The starting design was an 83-residue minibinder that laid three strands and a loop against a mostly helical surface of its target, a bacterial GYD domain-containing protein.

Target: MPAFITLVNFTDQGARSIKDSPERFEAYKALAEGLGVTVKSVHWTQGPYDLVLITEGPEEGAMLSALKMAQLGNVRTQTMRGYSASEMRGFVKKLG

Starting binder: MDMEALRRRLREVKRKMKAFADEVRAEVWPAGKGEVVVVIQLRLKGGREYKQITAKLSNGFEAIDKAARKVRRYRREVERASQ

Folding the sequences together gives this model.
């Protein structure tokens, strides 16, 4: 199952309504689950990013859920495709 | 689950909210476990903040009704705070 690490910044709109952020996350989580995407972890962060997500699921579900969040206008994201240690061990075996 | 019927009902709910909100976005999404999530994001007239209200239930019409009730409660709270 593909994994994704998503780095999130609030837009100006999202920051002004920061009190909604936990509920906005729960709405995202519910949508993502309906698309086959599991939220493995969420953390609101200090520093260059405001929130970090780790998810697992089909690429189509990950993309559709991200597009829905983009339409709401509260966040901008940067997403990385991640590989577990087990997956990485599998790649290493193929290097011979 | 008849998502077209739910979206039609939600459009009616959204239309009524334009009487007291400058911007309204309302969506209904399938969720996991046979549930539906309803999201209403609005900015009340005279305000700058976008408020997002959600409801999640197995029955989509009930989820819409619950979200609408939460919007009315939020509106009353804001009106009381401004008096």
């Amino acid at each position: 199952m593909p994994a994704f690490i998503t780095l999130v910044n609030f837009t100006d709109q999202g920051a002004r309504s920061i009190k909604d952020s936990p509920e906005r996350f729960e709405a995202y989580k519910a949508l993502a689950e309906g698309l086959g995407v599991t939220v493995k972890s969420v953390h609101w962060t200090q520093g260059p990013y405001d929130l970090v997500l780790i998810t697992e699921g089909p690429e189509e579900g990950a993309m559709l859920s991200a597009l829905k969040m983009a339409q709401l206008g509260n966040v901008r994201t940067q997403t990385m495709r991640g590989y577990s240690a087990s997956e990485m061990r599998g790649f290493v075996k193929k290097l011979g | 689950m008849d998502m077209e019927a739910l979206r039609r009902r939600l459009r009616e709910v959204k239309r009524k909210m334009k009487a007291f909100a400058d911007e309204v976005r309302a969506e209904v999404w399938p969720a996991g476990k046979g549930e539906v999530v309803v999201v209403i994001q609005l900015r009340l007239k005279g305000g700058r903040e976008y408020k997002q209200i959600t409801a999640k239930l197995s029955n989509g019409f009930e989820a819409i009704d619950k979200a609408a009730r939460k919007v009315r409660r939020y509106r009353r709270e804001v009106e009381r705070a401004s008096q």

All structures and binding effects described here were computed rather than measured, and may be mistaken.

On the binder's first strand, W29 lay against target A27, L31, K68 and M69, and E27 formed a salt bridge with target K68. On the second, Q41 hydrogen-bonded to target L72 and N74. The third made backbone hydrogen bonds to target D20 and E23. Each trial modified the baseline, meaning the best design so far.

## Trial 1: W29F

Binder W29, which touched target A27, L31, K68 and M69, became phenylalanine. Computed binding went down sharply. F29 reached only L31, and binder R25 lost target L72. The smaller ring, lacking tryptophan's polar NH, may have suited this partly polar patch poorly.

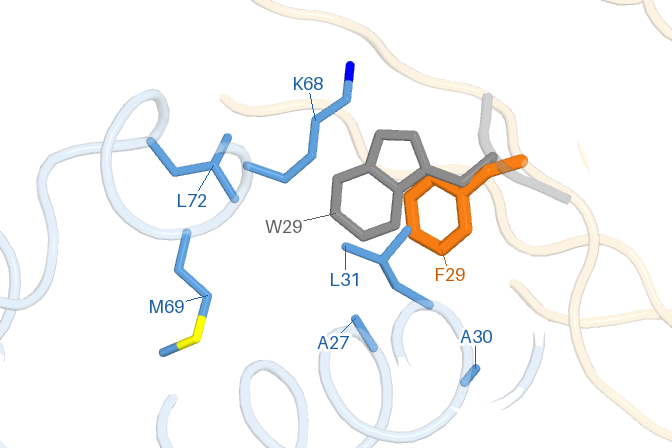
W29F, with the old side chain gray, the new one orange, and target A27, L31, K68 and M69 among the residues in blue. These views use one predicted model apiece and draw its polar contacts as dashes; the text goes by what most predictions agree on, which may be fewer bonds.

## Trial 2: Q52R and T54N

Both replacements fell on the binder's third strand, where Q52 touched target D20 and R24, and T54 touched target E23 and A27. The pair scored far below the baseline. The variant could not be placed reliably on the target. Repulsion between the new arginine and target R24 was one possibility, but neither replacement was isolated.

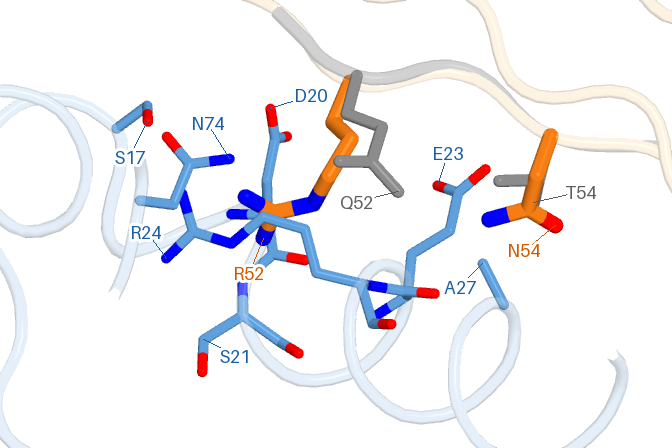
Q52R and T54N overlaid on the baseline's pose, near target D20, E23, R24 and A27.

## Trial 3: V39F

Phenylalanine replaced binder V39, a second-strand residue resting against target L72. This was predicted to weaken binding. F39 added target A27 and L31, but binder R25, W29 and T54 lost their packing against target L72, M69 and E23, respectively. The ring probably crowded its neighbors.

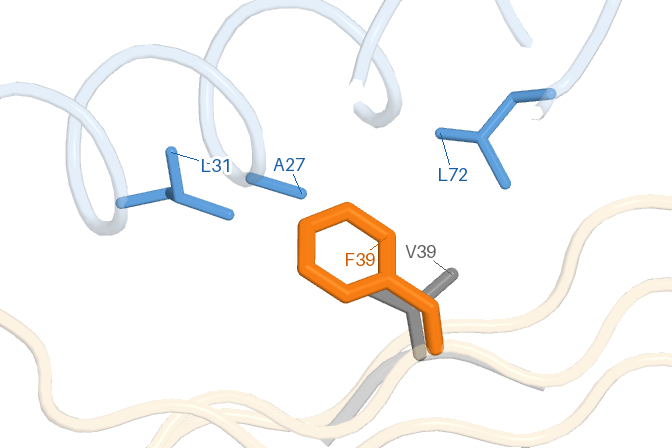
V39F beside target A27, L31 and L72.

## Trial 4: Y50S and T54L

Binder Y50, in the loop touching target Q13 and S17, became serine, while T54, hydrogen-bonded to target E23, became leucine. The combination was computed to be unfavorable. S50 kept the loop contacts, whereas L54 touched target E23 and A27 without hydrogen bonding. Those missing bonds were a plausible, unproven cause.

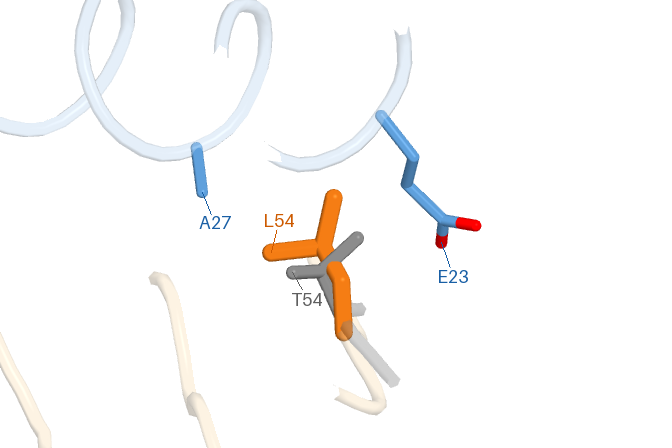
T54L against target E23 and A27.

## Trial 5: Q52F

Binder Q52, which leaned on target R24 and made a backbone hydrogen bond to target D20, became phenylalanine. Computed binding went up, and Q52F entered the baseline. F52 kept that bond and nestled among target D20, E23, R24, A27 and L72. Covering nonpolar surface, including the carbon stems of charged residues, probably outweighed losses such as the bond from binder Y50 to target S17.

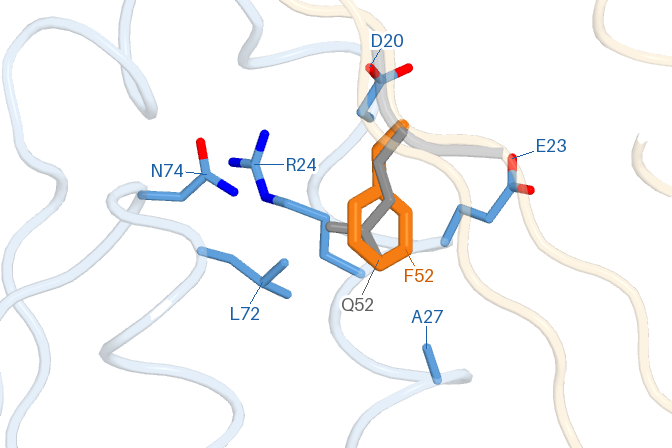
Q52F among target D20, E23, R24, A27 and L72.

## Trial 6: W29I

Isoleucine replaced binder W29, which still spanned target A27, L31, K68 and M69. The replacement was predicted to weaken binding greatly. I29 retained only L31, and binder V37 lost target A27. A short, purely nonpolar branch apparently could not stand in for the flat indole ring.

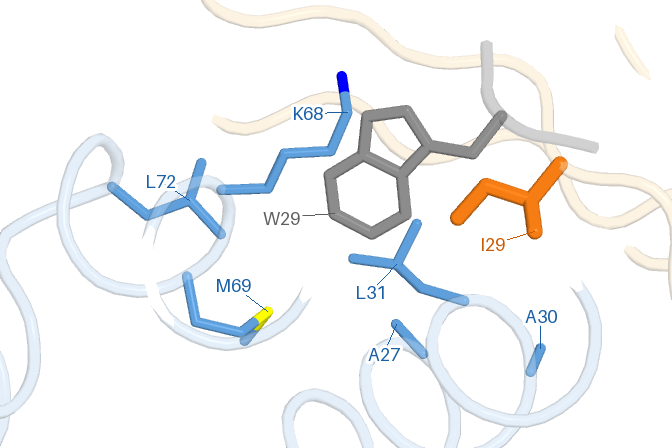
W29I near target A27, L31, K68 and M69.

## Trial 7: F52Y

This replacement added a hydroxyl to binder F52, seated among target D20, E23, R24, A27 and L72. It scored below the baseline. Y52 lost E23 but kept the other contacts. The hydroxyl may have shifted the ring or been costly to remove from water.

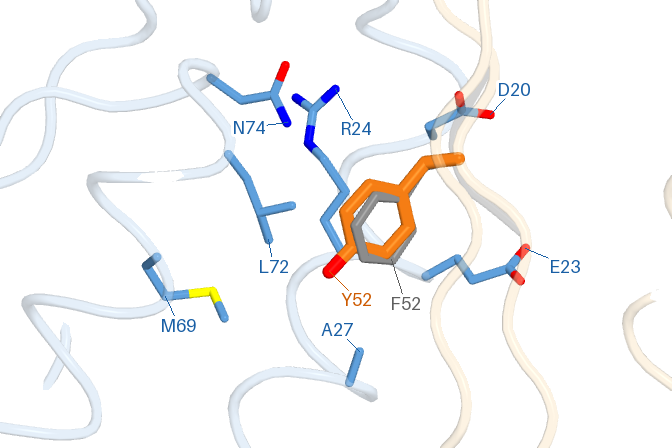
F52Y with target D20, E23, R24, A27, M69 and L72.

## Trial 8: F52K

Lysine replaced the binder's F52 ring, whose target neighbors included R24 and L72. Computed binding went down steeply, and no dependable bound arrangement emerged. A flexible, positive side chain probably sacrificed the ring's packing while bringing like charge toward R24.

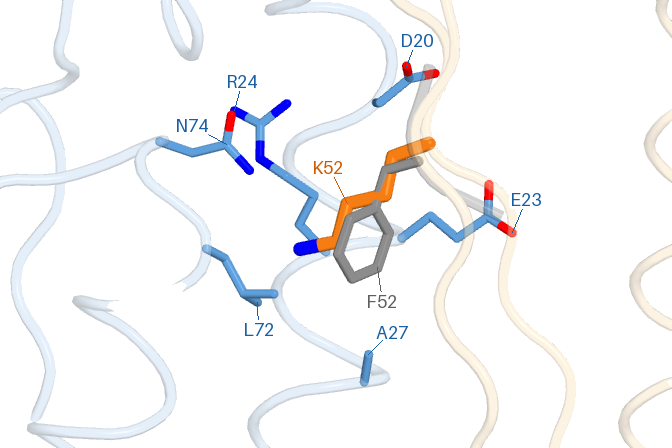
F52K near target D20, E23, R24 and L72.

## Trial 9: W29L and E49W

Binder W29, on target A27, L31, K68 and M69, became leucine, and loop residue E49, which only grazed target R16, became tryptophan. Together they were computed to be highly unfavorable. L29 kept L31 and K68, while W49 settled against R16. Earlier trials made the loss of W29 the likelier cause, although E49W was not tested alone.

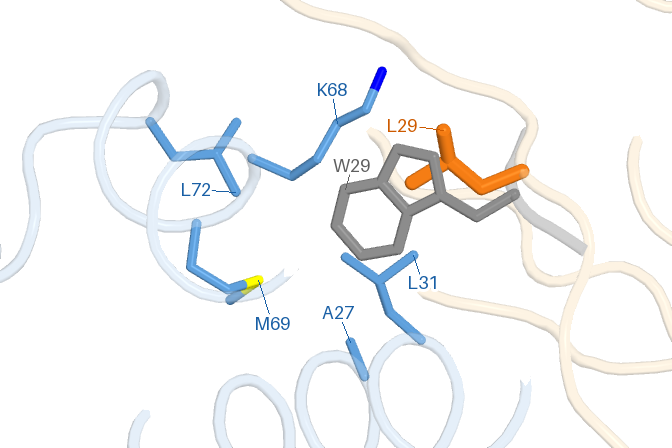
W29L beside target A27, L31, K68 and M69.

## Trial 10: W29I and V37Y

Isoleucine again replaced binder W29 at the patch around target L31, now with tyrosine replacing V37, which touched target A27 and A30. The variant scored far below the baseline. I29 contacted target A30 and L31, Y37 added target E26, and binder A31 lost target A30. The added bulk evidently did not rescue W29I.

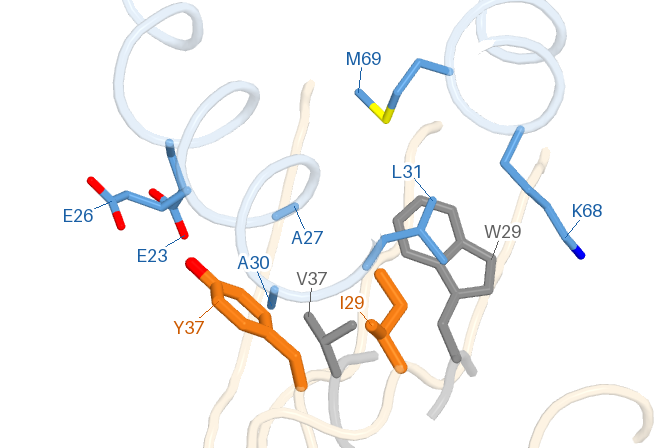
W29I and V37Y with target E26, A27, A30 and L31.

## Trial 11: A31E

Binder A31, a first-strand residue touching target A30, became glutamate. This was predicted to weaken binding severely. E31 kept that contact but sat close to target E33, so repulsion between the negative charges was the likely reason.

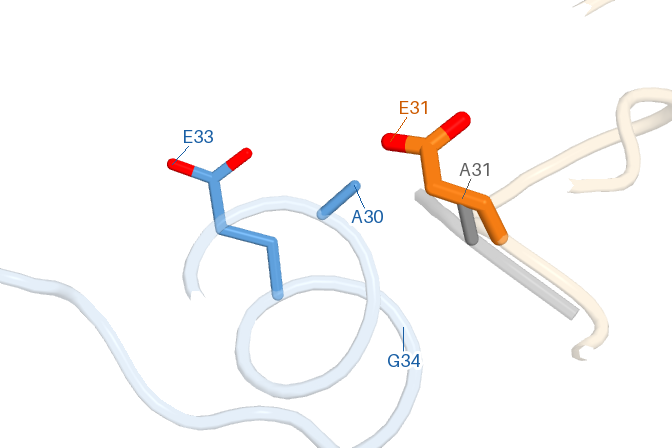
A31E near target A30, E33 and G34.

## Trial 12: A31Y and Y50S

Tyrosine replaced binder A31 beside target A30, and serine replaced binder Y50 beside target Q13. Computed binding went down. Both new residues kept those partners, but binder W29 lost target M69 and binder V37 lost target A27. Bulk at position 31 may have disturbed nearby packing, though Y50S could also have contributed.

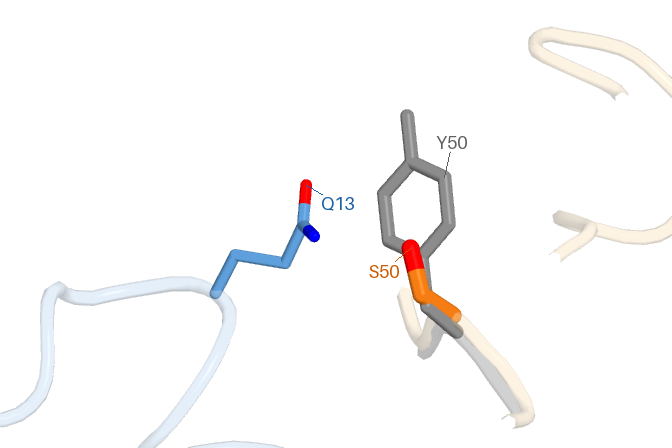
Y50S next to target Q13.

## Trial 13: W29H and T54S

Binder W29, touching target A27, L31, K68 and M69, became histidine. Binder T54, which lay against target E23 and made a backbone hydrogen bond to it, became serine. The pair was predicted to strengthen binding, and both replacements joined Q52F in the baseline.

S54 kept the backbone bond and gained a further hydrogen bond to E23, while H29 touched L31 and K68. Binder V37 gained packing against target L31, as did binder Q41 against target L72, although binder E27 lost its salt bridge. Leucine had reached the same partners as histidine, so the contacts at position 29 did not explain the result. A flat ring with a polar nitrogen, shared with tryptophan, may have mattered, but neither replacement could be credited alone.

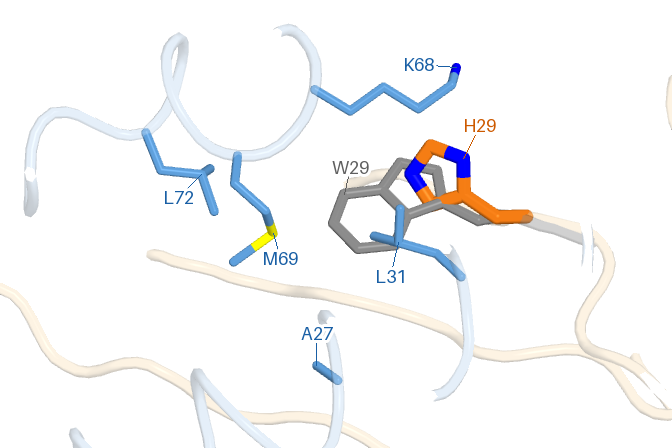
W29H with target A27, L31, K68 and M69.

## Trial 14: V39A and F52L

Binder V39, in marginal contact with target A27 and L72, became alanine, and F52, spanning target D20, E23, R24, A27 and L72, became leucine. The result was computed to be strongly unfavorable. A39 made no persistent contact, and L52 no longer reached A27 or L72. Shrinking both side chains probably left that nonpolar surface poorly covered.

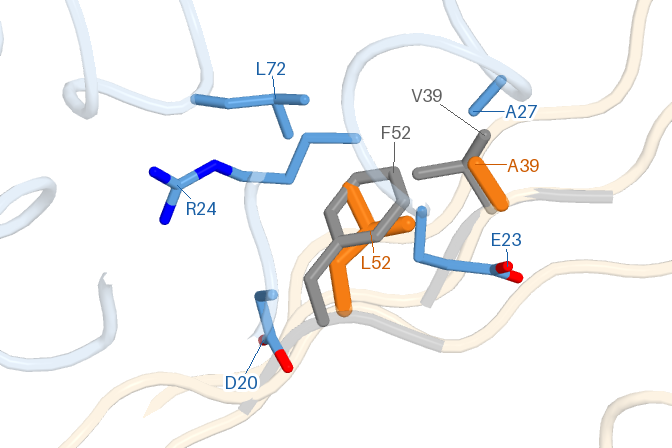
V39A and F52L near target D20, E23, R24, A27 and L72.

## Trial 15: F52Q

Binder F52, still bridging target R24, L72 and their neighbors, reverted to glutamine. The reversion scored below the baseline. Q52 kept the backbone bond to target D20 but packed only against R24, and binder S54 lost its hydrogen bonds to target E23. This suggested that the ring also helped seat the third strand.

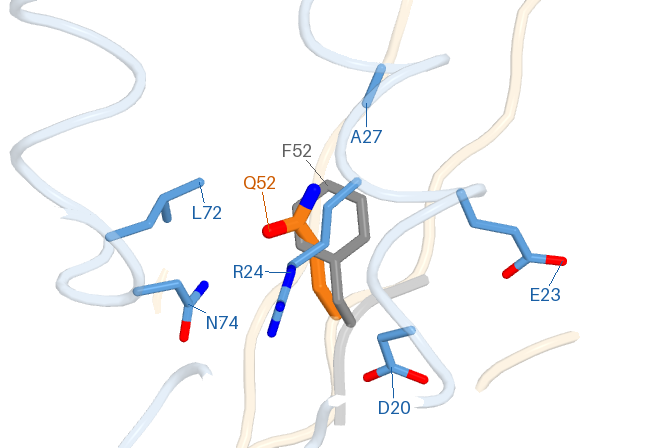
F52Q among target D20, E23, R24, A27 and L72.

## Trial 16: F52M

Methionine replaced binder F52 at the site lined by target D20, E23, R24, A27 and L72. Computed binding went down. M52 retained the backbone bond but packed against just R24 and L72, and binder S54 lost a hydrogen bond to E23. Although binder E27 regained its salt bridge, a flexible nonpolar chain seemed to fill the site less well than a ring.

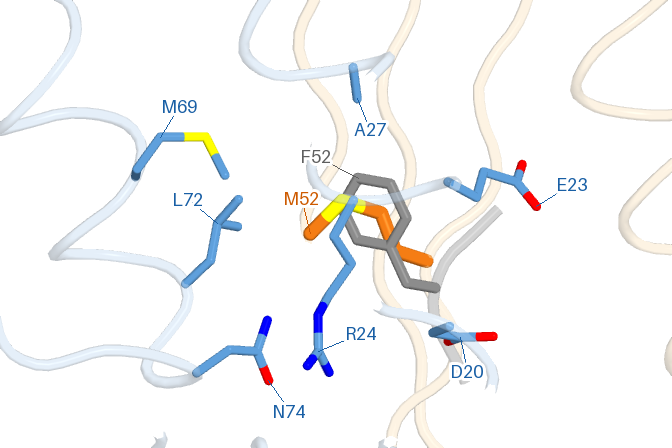
F52M beside target D20, E23, R24, A27 and L72.

## Trial 17: Y50T

Binder Y50, resting on target Q13, became threonine. Computed binding was essentially unchanged, and the baseline was retained. T50 kept Q13 and added a backbone hydrogen bond to target S17. That gain may have been offset as binder E49 approached the like-charged target D20 and binder F52 lost target L72.

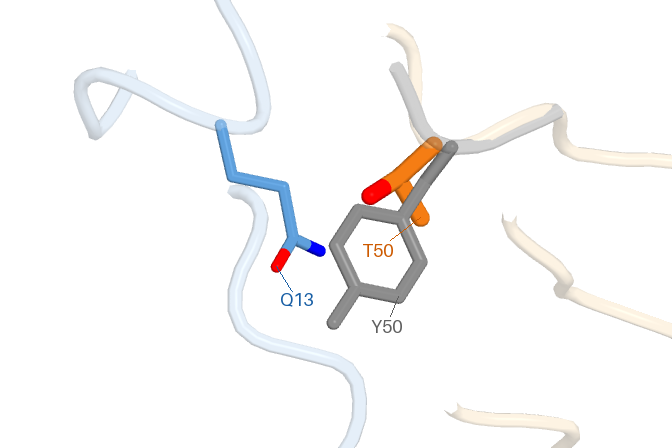
Y50T next to target Q13.

## The resulting design

The best design came from trial 13 and carried W29H, Q52F and T54S. It scored far above the starting design, and its interface was predicted with confidence.

Final binder: MDMEALRRRLREVKRKMKAFADEVRAEVHPAGKGEVVVVIQLRLKGGREYKFISAKLSNGFEAIDKAARKVRRYRREVERASQ

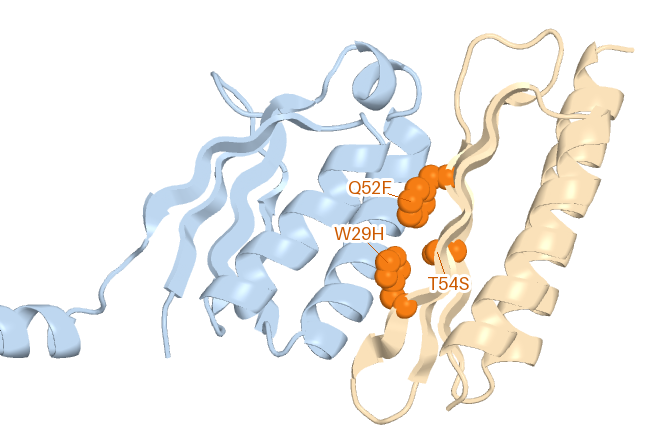
The final complex, with the target pale blue, the binder pale orange and the side chains changed by W29H, Q52F and T54S as orange spheres.

Against this target, the predictions favored phenylalanine at binder position 52, packed among target D20, E23, R24, A27 and L72. Around it, they favored a third strand hydrogen-bonded to D20 and E23, with a small hydroxyl residue at position 54. Binder K51, paired with target D20, and binder Q41, bonded to target L72 and N74, also carried the modelled interface but were never varied.

At binder position 29, facing target L31 and K68, the predictions favored a nitrogen-containing ring: tryptophan, or histidine when accompanied by S54. Compact nonpolar residues remained preferred at binder positions 31, 37 and 39, while position 50 accepted tyrosine or threonine. The predictions disfavored purely hydrocarbon side chains at 29, negative charge at 31, a bulky ring at 39 and every tested alternative to phenylalanine at 52, notably a positively charged one.